# Side-chain swaps in a minibinder for a YqgE/AlgH family protein

The target is a YqgE/AlgH family protein from Alteromonadales.

Target sequence: MKMRSLRNHFLIAMPSLDESYFKRSVVYIFEHDDQGAMGLVVNHPIGLKSDSLLRQMKLKDESFKLKYNPEVMAGGPVSQERGFVLHDNSKENNWDSTIKLSDELSITTSKDILQSLGEEHSPEKFIIALGYSGWSEGQLEQELLDNTWLTVKADADIIFNQDINKSWQAATRSLGIDPATLSNETGRA

Starting binder: DSYYYHDEMNWFAQAMIAGLEDILENRDDLTEEEREEAEDMIEYLEYLIENADDEDYQRLKRFFGLD

This is the structural model for those sequences.
């Protein structure tokens, strides 16, 4: 029996991951097939605002500021030398390496999108992620059998919500689950 | 060689390194902690570029249609 693709779904980290890179993570899966999966953690900030990153890269001058200015995310442990912009579809654009993921979301890895941020052609909502999360063939499926993750269809509002400390709870609630039942308090079964 | 096929994909790290090097060379208002953090980031990014996995690159390249 073929497993359904989790493309455009969240993985919500279960407490078994509390000792790992993925502690309390919400992972957006942008590709999932029989060769494996790729995703971005959307709620693990690196401590740097998007406009600060753009200034550090010398793509913008020192006075540059973003009105919508999310934190840069640690997208995953793989290829952290590469950046990805997960963004809305509010503007038509000609960025070189954009893949449309859904009616609400696209992912871009080409340099031209970074120069657009804060300008007339900018997507209204975006996050910049450094690195991605990868699963080899069969790995994600086994982790699901081991109850490592809950899964739910992705919600763009959760991705672009500036209150990243609530993303895990919000994704959990979208499944009809009270986050308190998954708390890190000892003694629960 | 994996480095040459990657010019369009690792430019984030190369642009970050260049920007951080410019800041370290031309700014005199950085705190010692800020300077150390920038130097550590450059070193880490250089390590990642030198140790990039070709399978990861090929997987991303196929997904983004760059092959």
């Amino acid at each position: 029996m073929k497993m359904r693709s989790l493309r455009n779904h969240f993985l919500i980290a279960m407490p078994s991951l509390d000792e790992s890179y993925f502690k309390r993570s919400v992972v957006y899966i942008f590709e999932h097939d029989d060769q494996g999966a790729m995703g971005l953690v959307v709620n693990h900030p690196i401590g740097l605002k998007s406009d600060s990153l753009l200034r550090q890269m010398k793509l913008k001058d020192e006075s540059f500021k973003l009105k919508y200015n999310p934190e840069v995310m640690a997208g995953g442990p793989v290829s952290q030398e590469r950046g990805f912009v997960l963004h809305d579809n509010s503007k038509e654009n000609n960025w070189d390496s954009t893949i449309k993921l859904s009616d609400e979301l696209s992912i871009t890895t080409s340099k031209d999108i970074l120069q657009s941020l804060g300008e007339e052609h900018s997507p209204e909502k975006f996050i910049i992620a450094l690195g991605y999360s990868g699963w080899s063939e069969g790995q994600l499926e086994q982790e699901l059998l081991d109850n490592t993750w809950l899964t739910v269809k992705a919600d763009a509002d959760i991705i672009f919500n500036q209150d990243i400390n609530k993303s895990w709870q919000a994704a959990t609630r979208s499944l009809g689950i009270d986050p308190a039942t998954l708390s890190n308090e000892t003694g629960r079964a | 060689d994996s480095y040459y096929y990657h010019d369009e994909m690792n430019w984030f790290a190369q642009a970050m390194i260049a920007g951080l090097e410019d800041i370290l060379e031309n700014r005199d208002d950085l705190t010692e902690e800020e300077r150390e953090e920038a130097e550590d980031m450059i070193e880490y990014l250089e390590y990642l570029i030198e140790n990039a996995d070709d399978e990861d690159y090929q997987r991303l390249k196929r997904f983004f249609g760059l092959d």

All structures and binding effects here are computed, and only experiments could confirm them.

## 1. W11M/F63W

Following W11M/F63W, the binder is predicted to bind far less tightly than the starting design. Its W11, in helix 1, lies against target K111 and L114, while its F63, in helix 3, nestles among target F30, E31, M38, I99 and I107. The variant has no reliable pose, and either swap could be responsible.

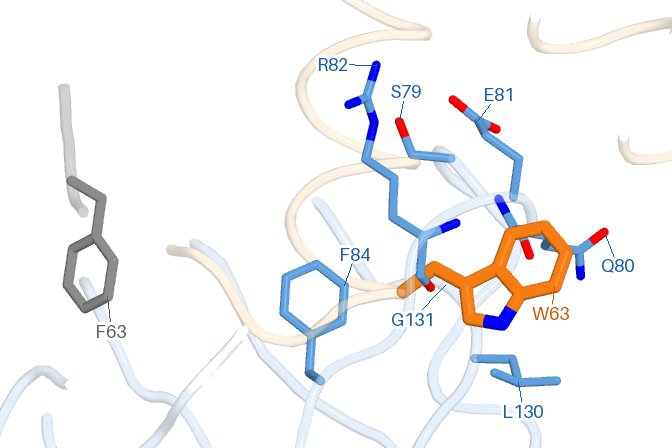
F63W overlaid on the earlier pose near target E81, R82 and F84, with the old side chain gray, the new orange and target residues blue. Each close-up shows one of several predicted models, with close polar atoms joined by dashes; the text goes by what most predictions agree on, which may be fewer bonds.

## 2. F12I/L48F

Our calculations predict that F12I/L48F greatly weakens binding. Binder F12 touches target M57, R82, G83 and L114, and binder L48, in helix 2, meets target Q80 and E81. Isoleucine may underfill the first site, or phenylalanine crowd the second, but the new pose is too uncertain to tell.

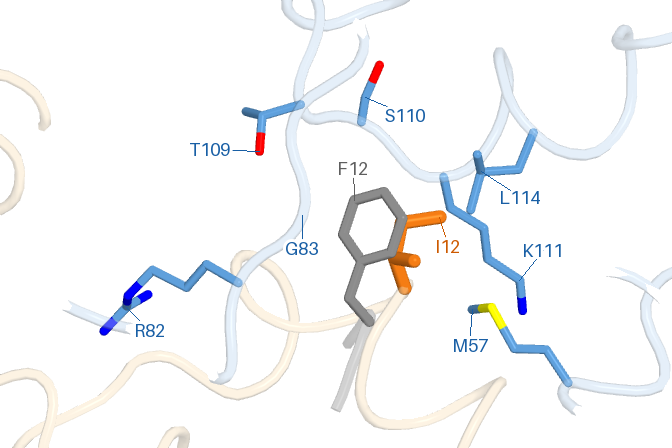
F12I overlaid on the earlier pose, with target M57, R82, G83 and L114.

## 3. G19L/I49M

Once G19L/I49M is in place, the modelled binder holds more loosely. Its G19, in helix 1, grazes target Q56, and its I49 rests against target E81. Leucine may need more room than glycine leaves, though no dependable pose emerges to show this.

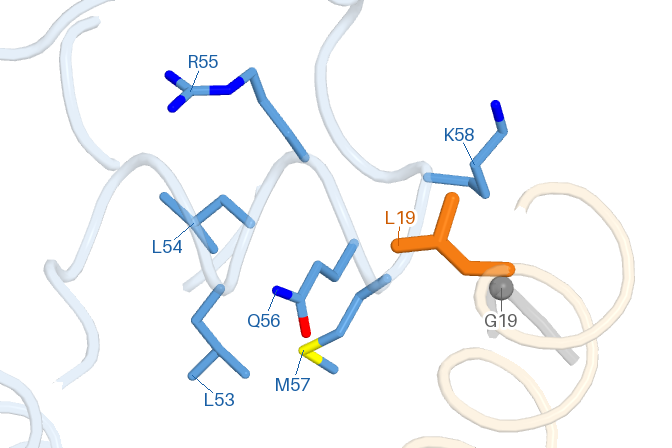
G19L overlaid on the earlier pose, with target Q56, M57 and K58.

## 4. H6D/L48G

Compared with the starting design, H6D/L48G produces looser predicted binding. Binder loop position 6 makes no lasting contact either way. Glycine at 48 gives up most of leucine's contact with target Q80 and E81 and may also destabilize helix 2, making it the likelier cause.

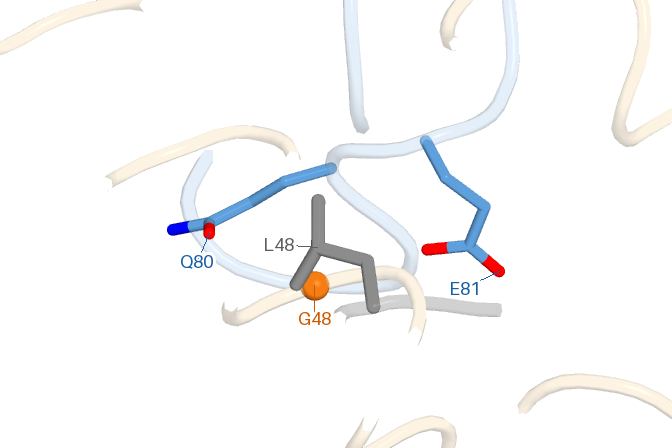
L48G beside target Q80 and E81.

## 5. W11E

Following W11E, the binder is expected to bind far less tightly. A short, charged side chain replaces the ring covering target K111 and L114, and no reliable pose remains. Despite the nearby lysine, this site appears to need broad nonpolar surface more than an opposite charge.

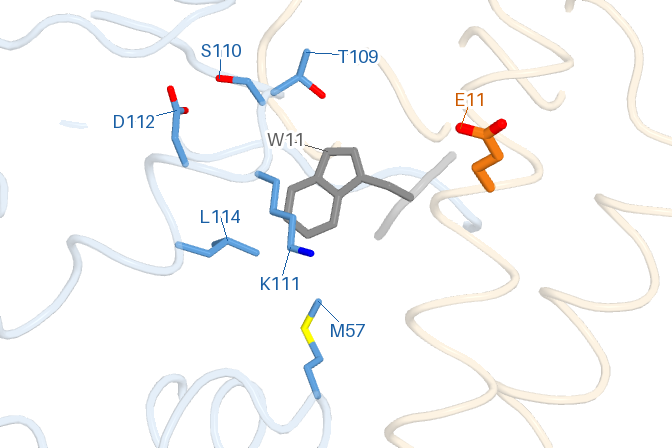
W11E overlaid on the earlier pose, with target S110, K111 and L114.

## 6. I23V/L48F

I23V/L48F is computed to weaken binding sharply. It shortens the binder side chain touching target Q56 and enlarges the one against target Q80 and E81, leaving the pose uncertain. Both designs containing L48F fare badly, which casts suspicion on that swap without isolating it.

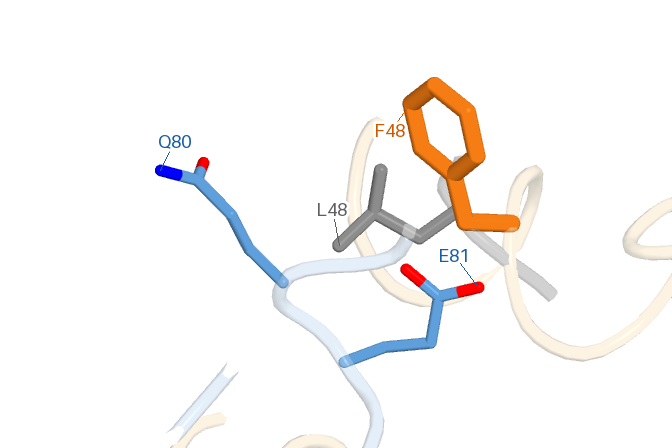
L48F with target Q80 and E81.

## 7. M9P/R27S

With M9P/R27S in place, the binder is predicted to bind more tightly, and both swaps carry forward. Binder M9 only brushes target R82 and T109, whereas P9 hydrogen-bonds to R82 through its backbone, perhaps because proline steadies the loop. Binder position 27 has no persistent contact before or after. Elsewhere, binder D22 settles against target K58 and binder D56 gains a backbone hydrogen bond with target Y132.

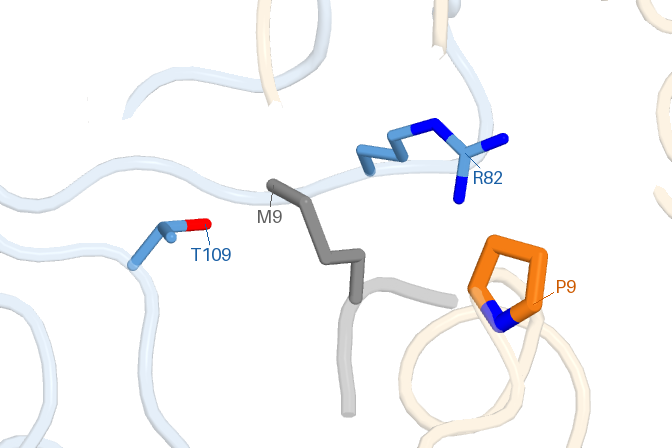
M9P beside target R82 and T109.

## 8. L20Q/F63Y

Against the best design so far, L20Q/F63Y produces much looser predicted binding. Binder position 20 skims target Q56 with either residue. Binder Y63 adds a hydrogen bond to the backbone of target F30 but loses target I107. Burying a hydroxyl in this largely nonpolar pocket may cost more than the bond returns, though L20Q could also contribute.

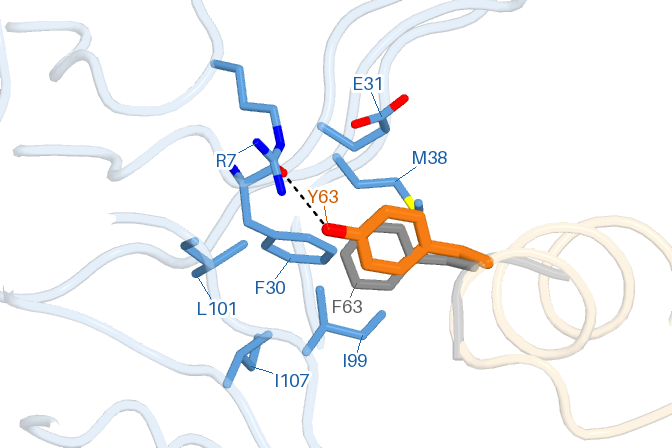
F63Y among target F30, E31, M38, I99 and I107.

## 9. N10E/L20Y

Following N10E/L20Y, the binder is expected to hold far less tightly. Its N10 brushes target E81 and R82, while E10 stays near only the like-charged E81. Its position 20 trades light contact with target Q56 for light contact with target I46. Despite gains at binder W11 and L60, binder M16, I23 and L48 lose contacts, suggesting a poorer overall fit.

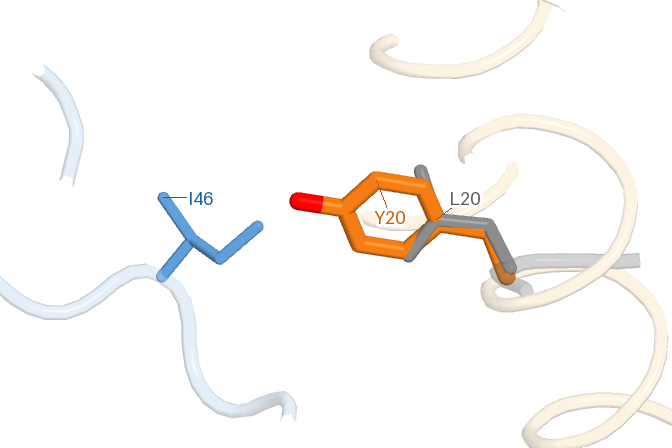
L20Y near target I46, with the old binder overlaid on the new pose.

## 10. M16W

Our calculations predict that M16W greatly strengthens binding, and it carries forward. Binder M16, in helix 1, touches target L53 and M57. Tryptophan keeps both, reaches the target's L48 and L130, and hydrogen-bonds to target Q56. The indole seems to fill spare hydrophobic space while giving its NH a partner, outweighing the loss of binder A15's contact with target M57 and binder D56's bond with target Y132.

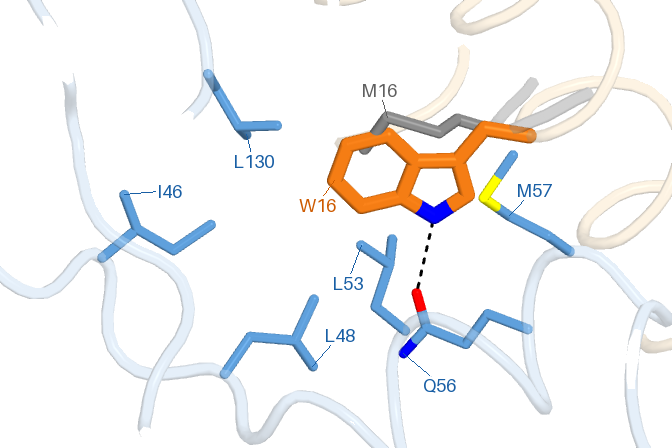
M16W among target L48, L53, Q56, M57 and L130.

## 11. L48I

Once L48I is made, modelled binding stays about as before, so leucine is retained. Both isomers lie against target Q80 and E81, suggesting that a similarly sized aliphatic side chain suffices. Changes elsewhere, including a new salt bridge from binder D7 to target R82, bring no net benefit.

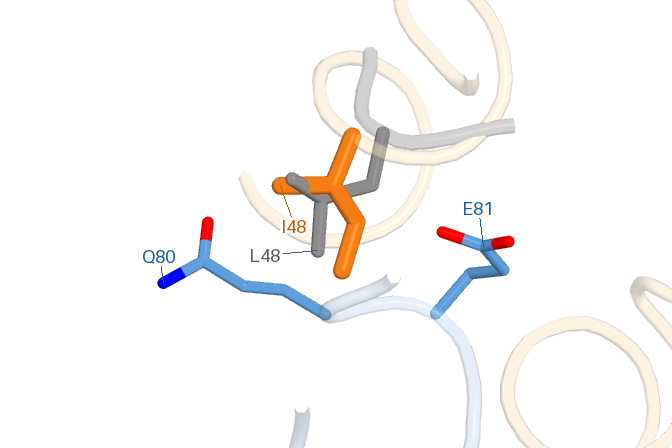
L48I beside target Q80 and E81.

## 12. R59A

Relative to the best design so far, R59A produces far looser predicted binding. Binder R59, in helix 3, hydrogen-bonds to the backbone of target A37 and W135 and leans on target M38. Alanine reaches none of them, the pose shifts, and binder Y44 loses its hydrogen bond to target Q80. Arginine's long reach and hydrogen-bond donors appear to anchor the helix.

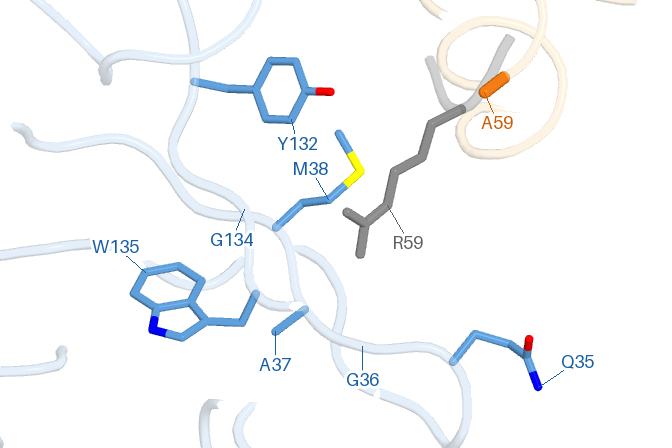
R59A with target A37, M38 and W135.

## 13. L60R/F64W

Following L60R/F64W, the binder is predicted to bind less tightly. Its position 60 leaves target F84 and Y132 for M38. Its W64 touches F84 and Y132 and makes a backbone hydrogen bond with target T109, but gives up phenylalanine's contacts with target I99 and I107. Binder R59 also loses its bonds to the target backbone. Added charge, added bulk or both may unseat helix 3.

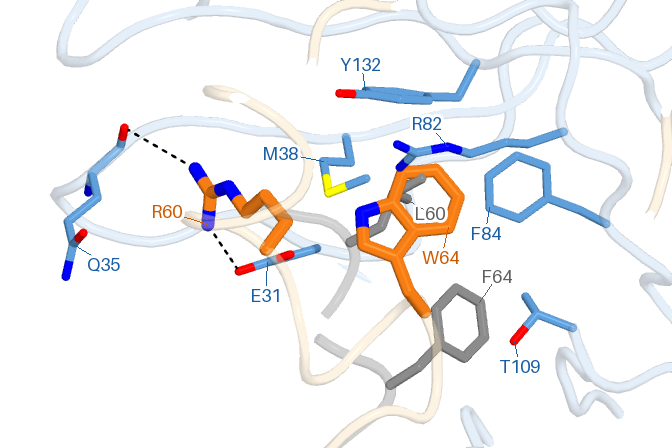
L60R/F64W with target M38, F84, T109 and Y132, the old binder overlaid on the new pose.

## 14. D56E

D56E is computed to leave binding about unchanged, so aspartate stays. Both binder residues touch target V78, and the longer glutamate adds a hydrogen bond to target Y132. Its extra flexibility may offset that gain.

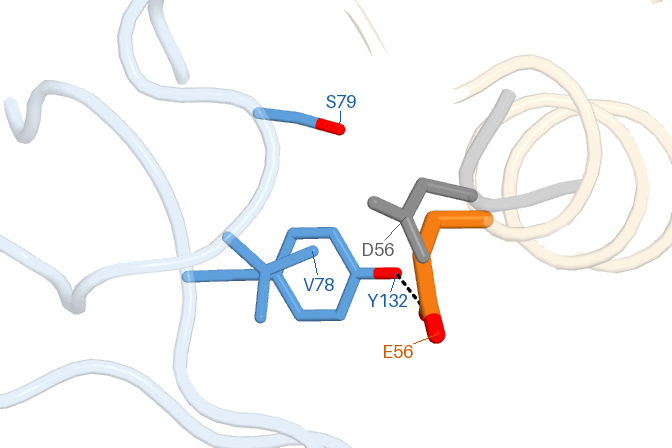
D56E beside target V78 and Y132.

## 15. A15T/F63V

With A15T/F63V in place, the modelled binder holds more tightly, and both swaps carry forward. Threonine turns a glancing contact with target M57 into a firm one, while valine keeps only target E31 and M38 from phenylalanine's pocket. Binder Y5 gains target D96 and S110, and binder D7 forms a salt bridge with target R82 as binder P9's bond to it disappears. A smaller residue at 63 may let the binder settle better, but neither swap is tested alone.

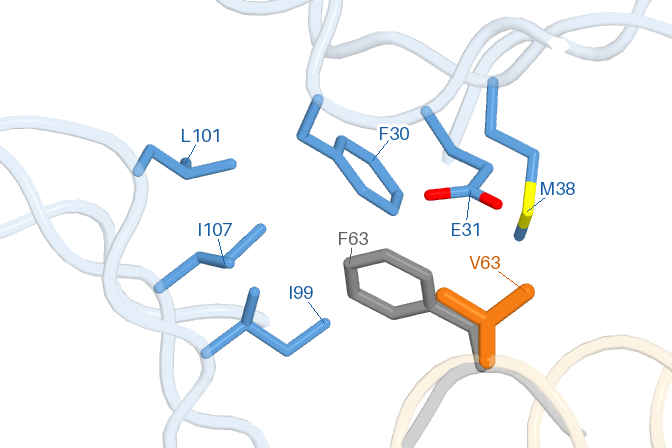
F63V among target F30, E31, M38, I99 and I107.

## 16. G19M/D22E

Compared with the best design so far, G19M/D22E produces much looser predicted binding. Binder M19 presses against target M57 and K58, which glycine merely grazes, while E22 loses aspartate's salt bridge to K58. The missing ion pair, crowding at 19 or both could explain the drop.

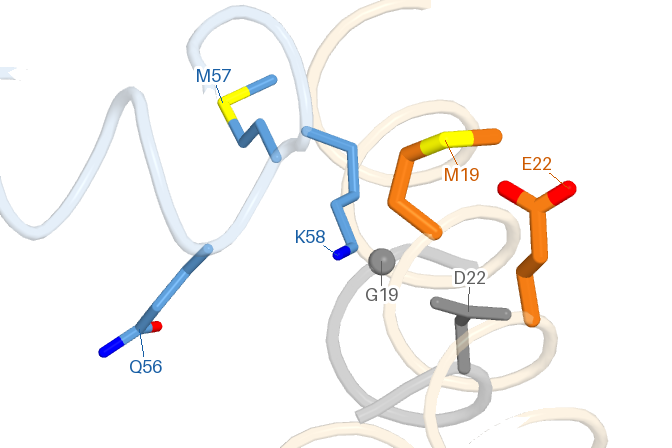
G19M/D22E with target Q56, M57 and K58.

## What this target wants

The best design overall is design 15, which combines M9P/A15T/M16W/R27S/F63V. It has a confidently modelled interface and far stronger predicted binding than the start.

Final binder: DSYYYHDEPNWFAQTWIAGLEDILENSDDLTEEEREEAEDMIEYLEYLIENADDEDYQRLKRVFGLD

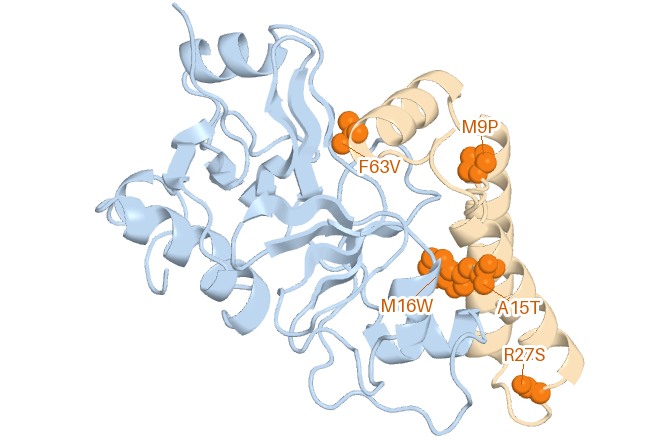
The final complex, with the target pale blue, the binder pale orange and side chains that differ from the start as orange spheres.

On binder helix 1, the predictions favor tryptophan at 11 over target K111 and L114, and at 16 against target L53 and M57. Both have support from single swaps, as does arginine at 59, bonded to the target backbone at A37 and W135.

Paired swaps give softer support for keeping binder F12, L60 and F64 on hydrophobic surfaces, G19 small and D22 paired with target K58, and for adopting P9, T15 and V63. Binder position 48 accepts leucine or isoleucine, and 56 either acidic residue.

The predictions disfavor glutamate at binder position 11 and alanine at 59. Less certainly, they argue against polar or aromatic replacements at 20, glycine or phenylalanine at 48, and larger rings at 63 or 64. An added hydrogen bond does not by itself ensure better predicted binding, and the clearest gain comes where one accompanies fuller hydrophobic packing.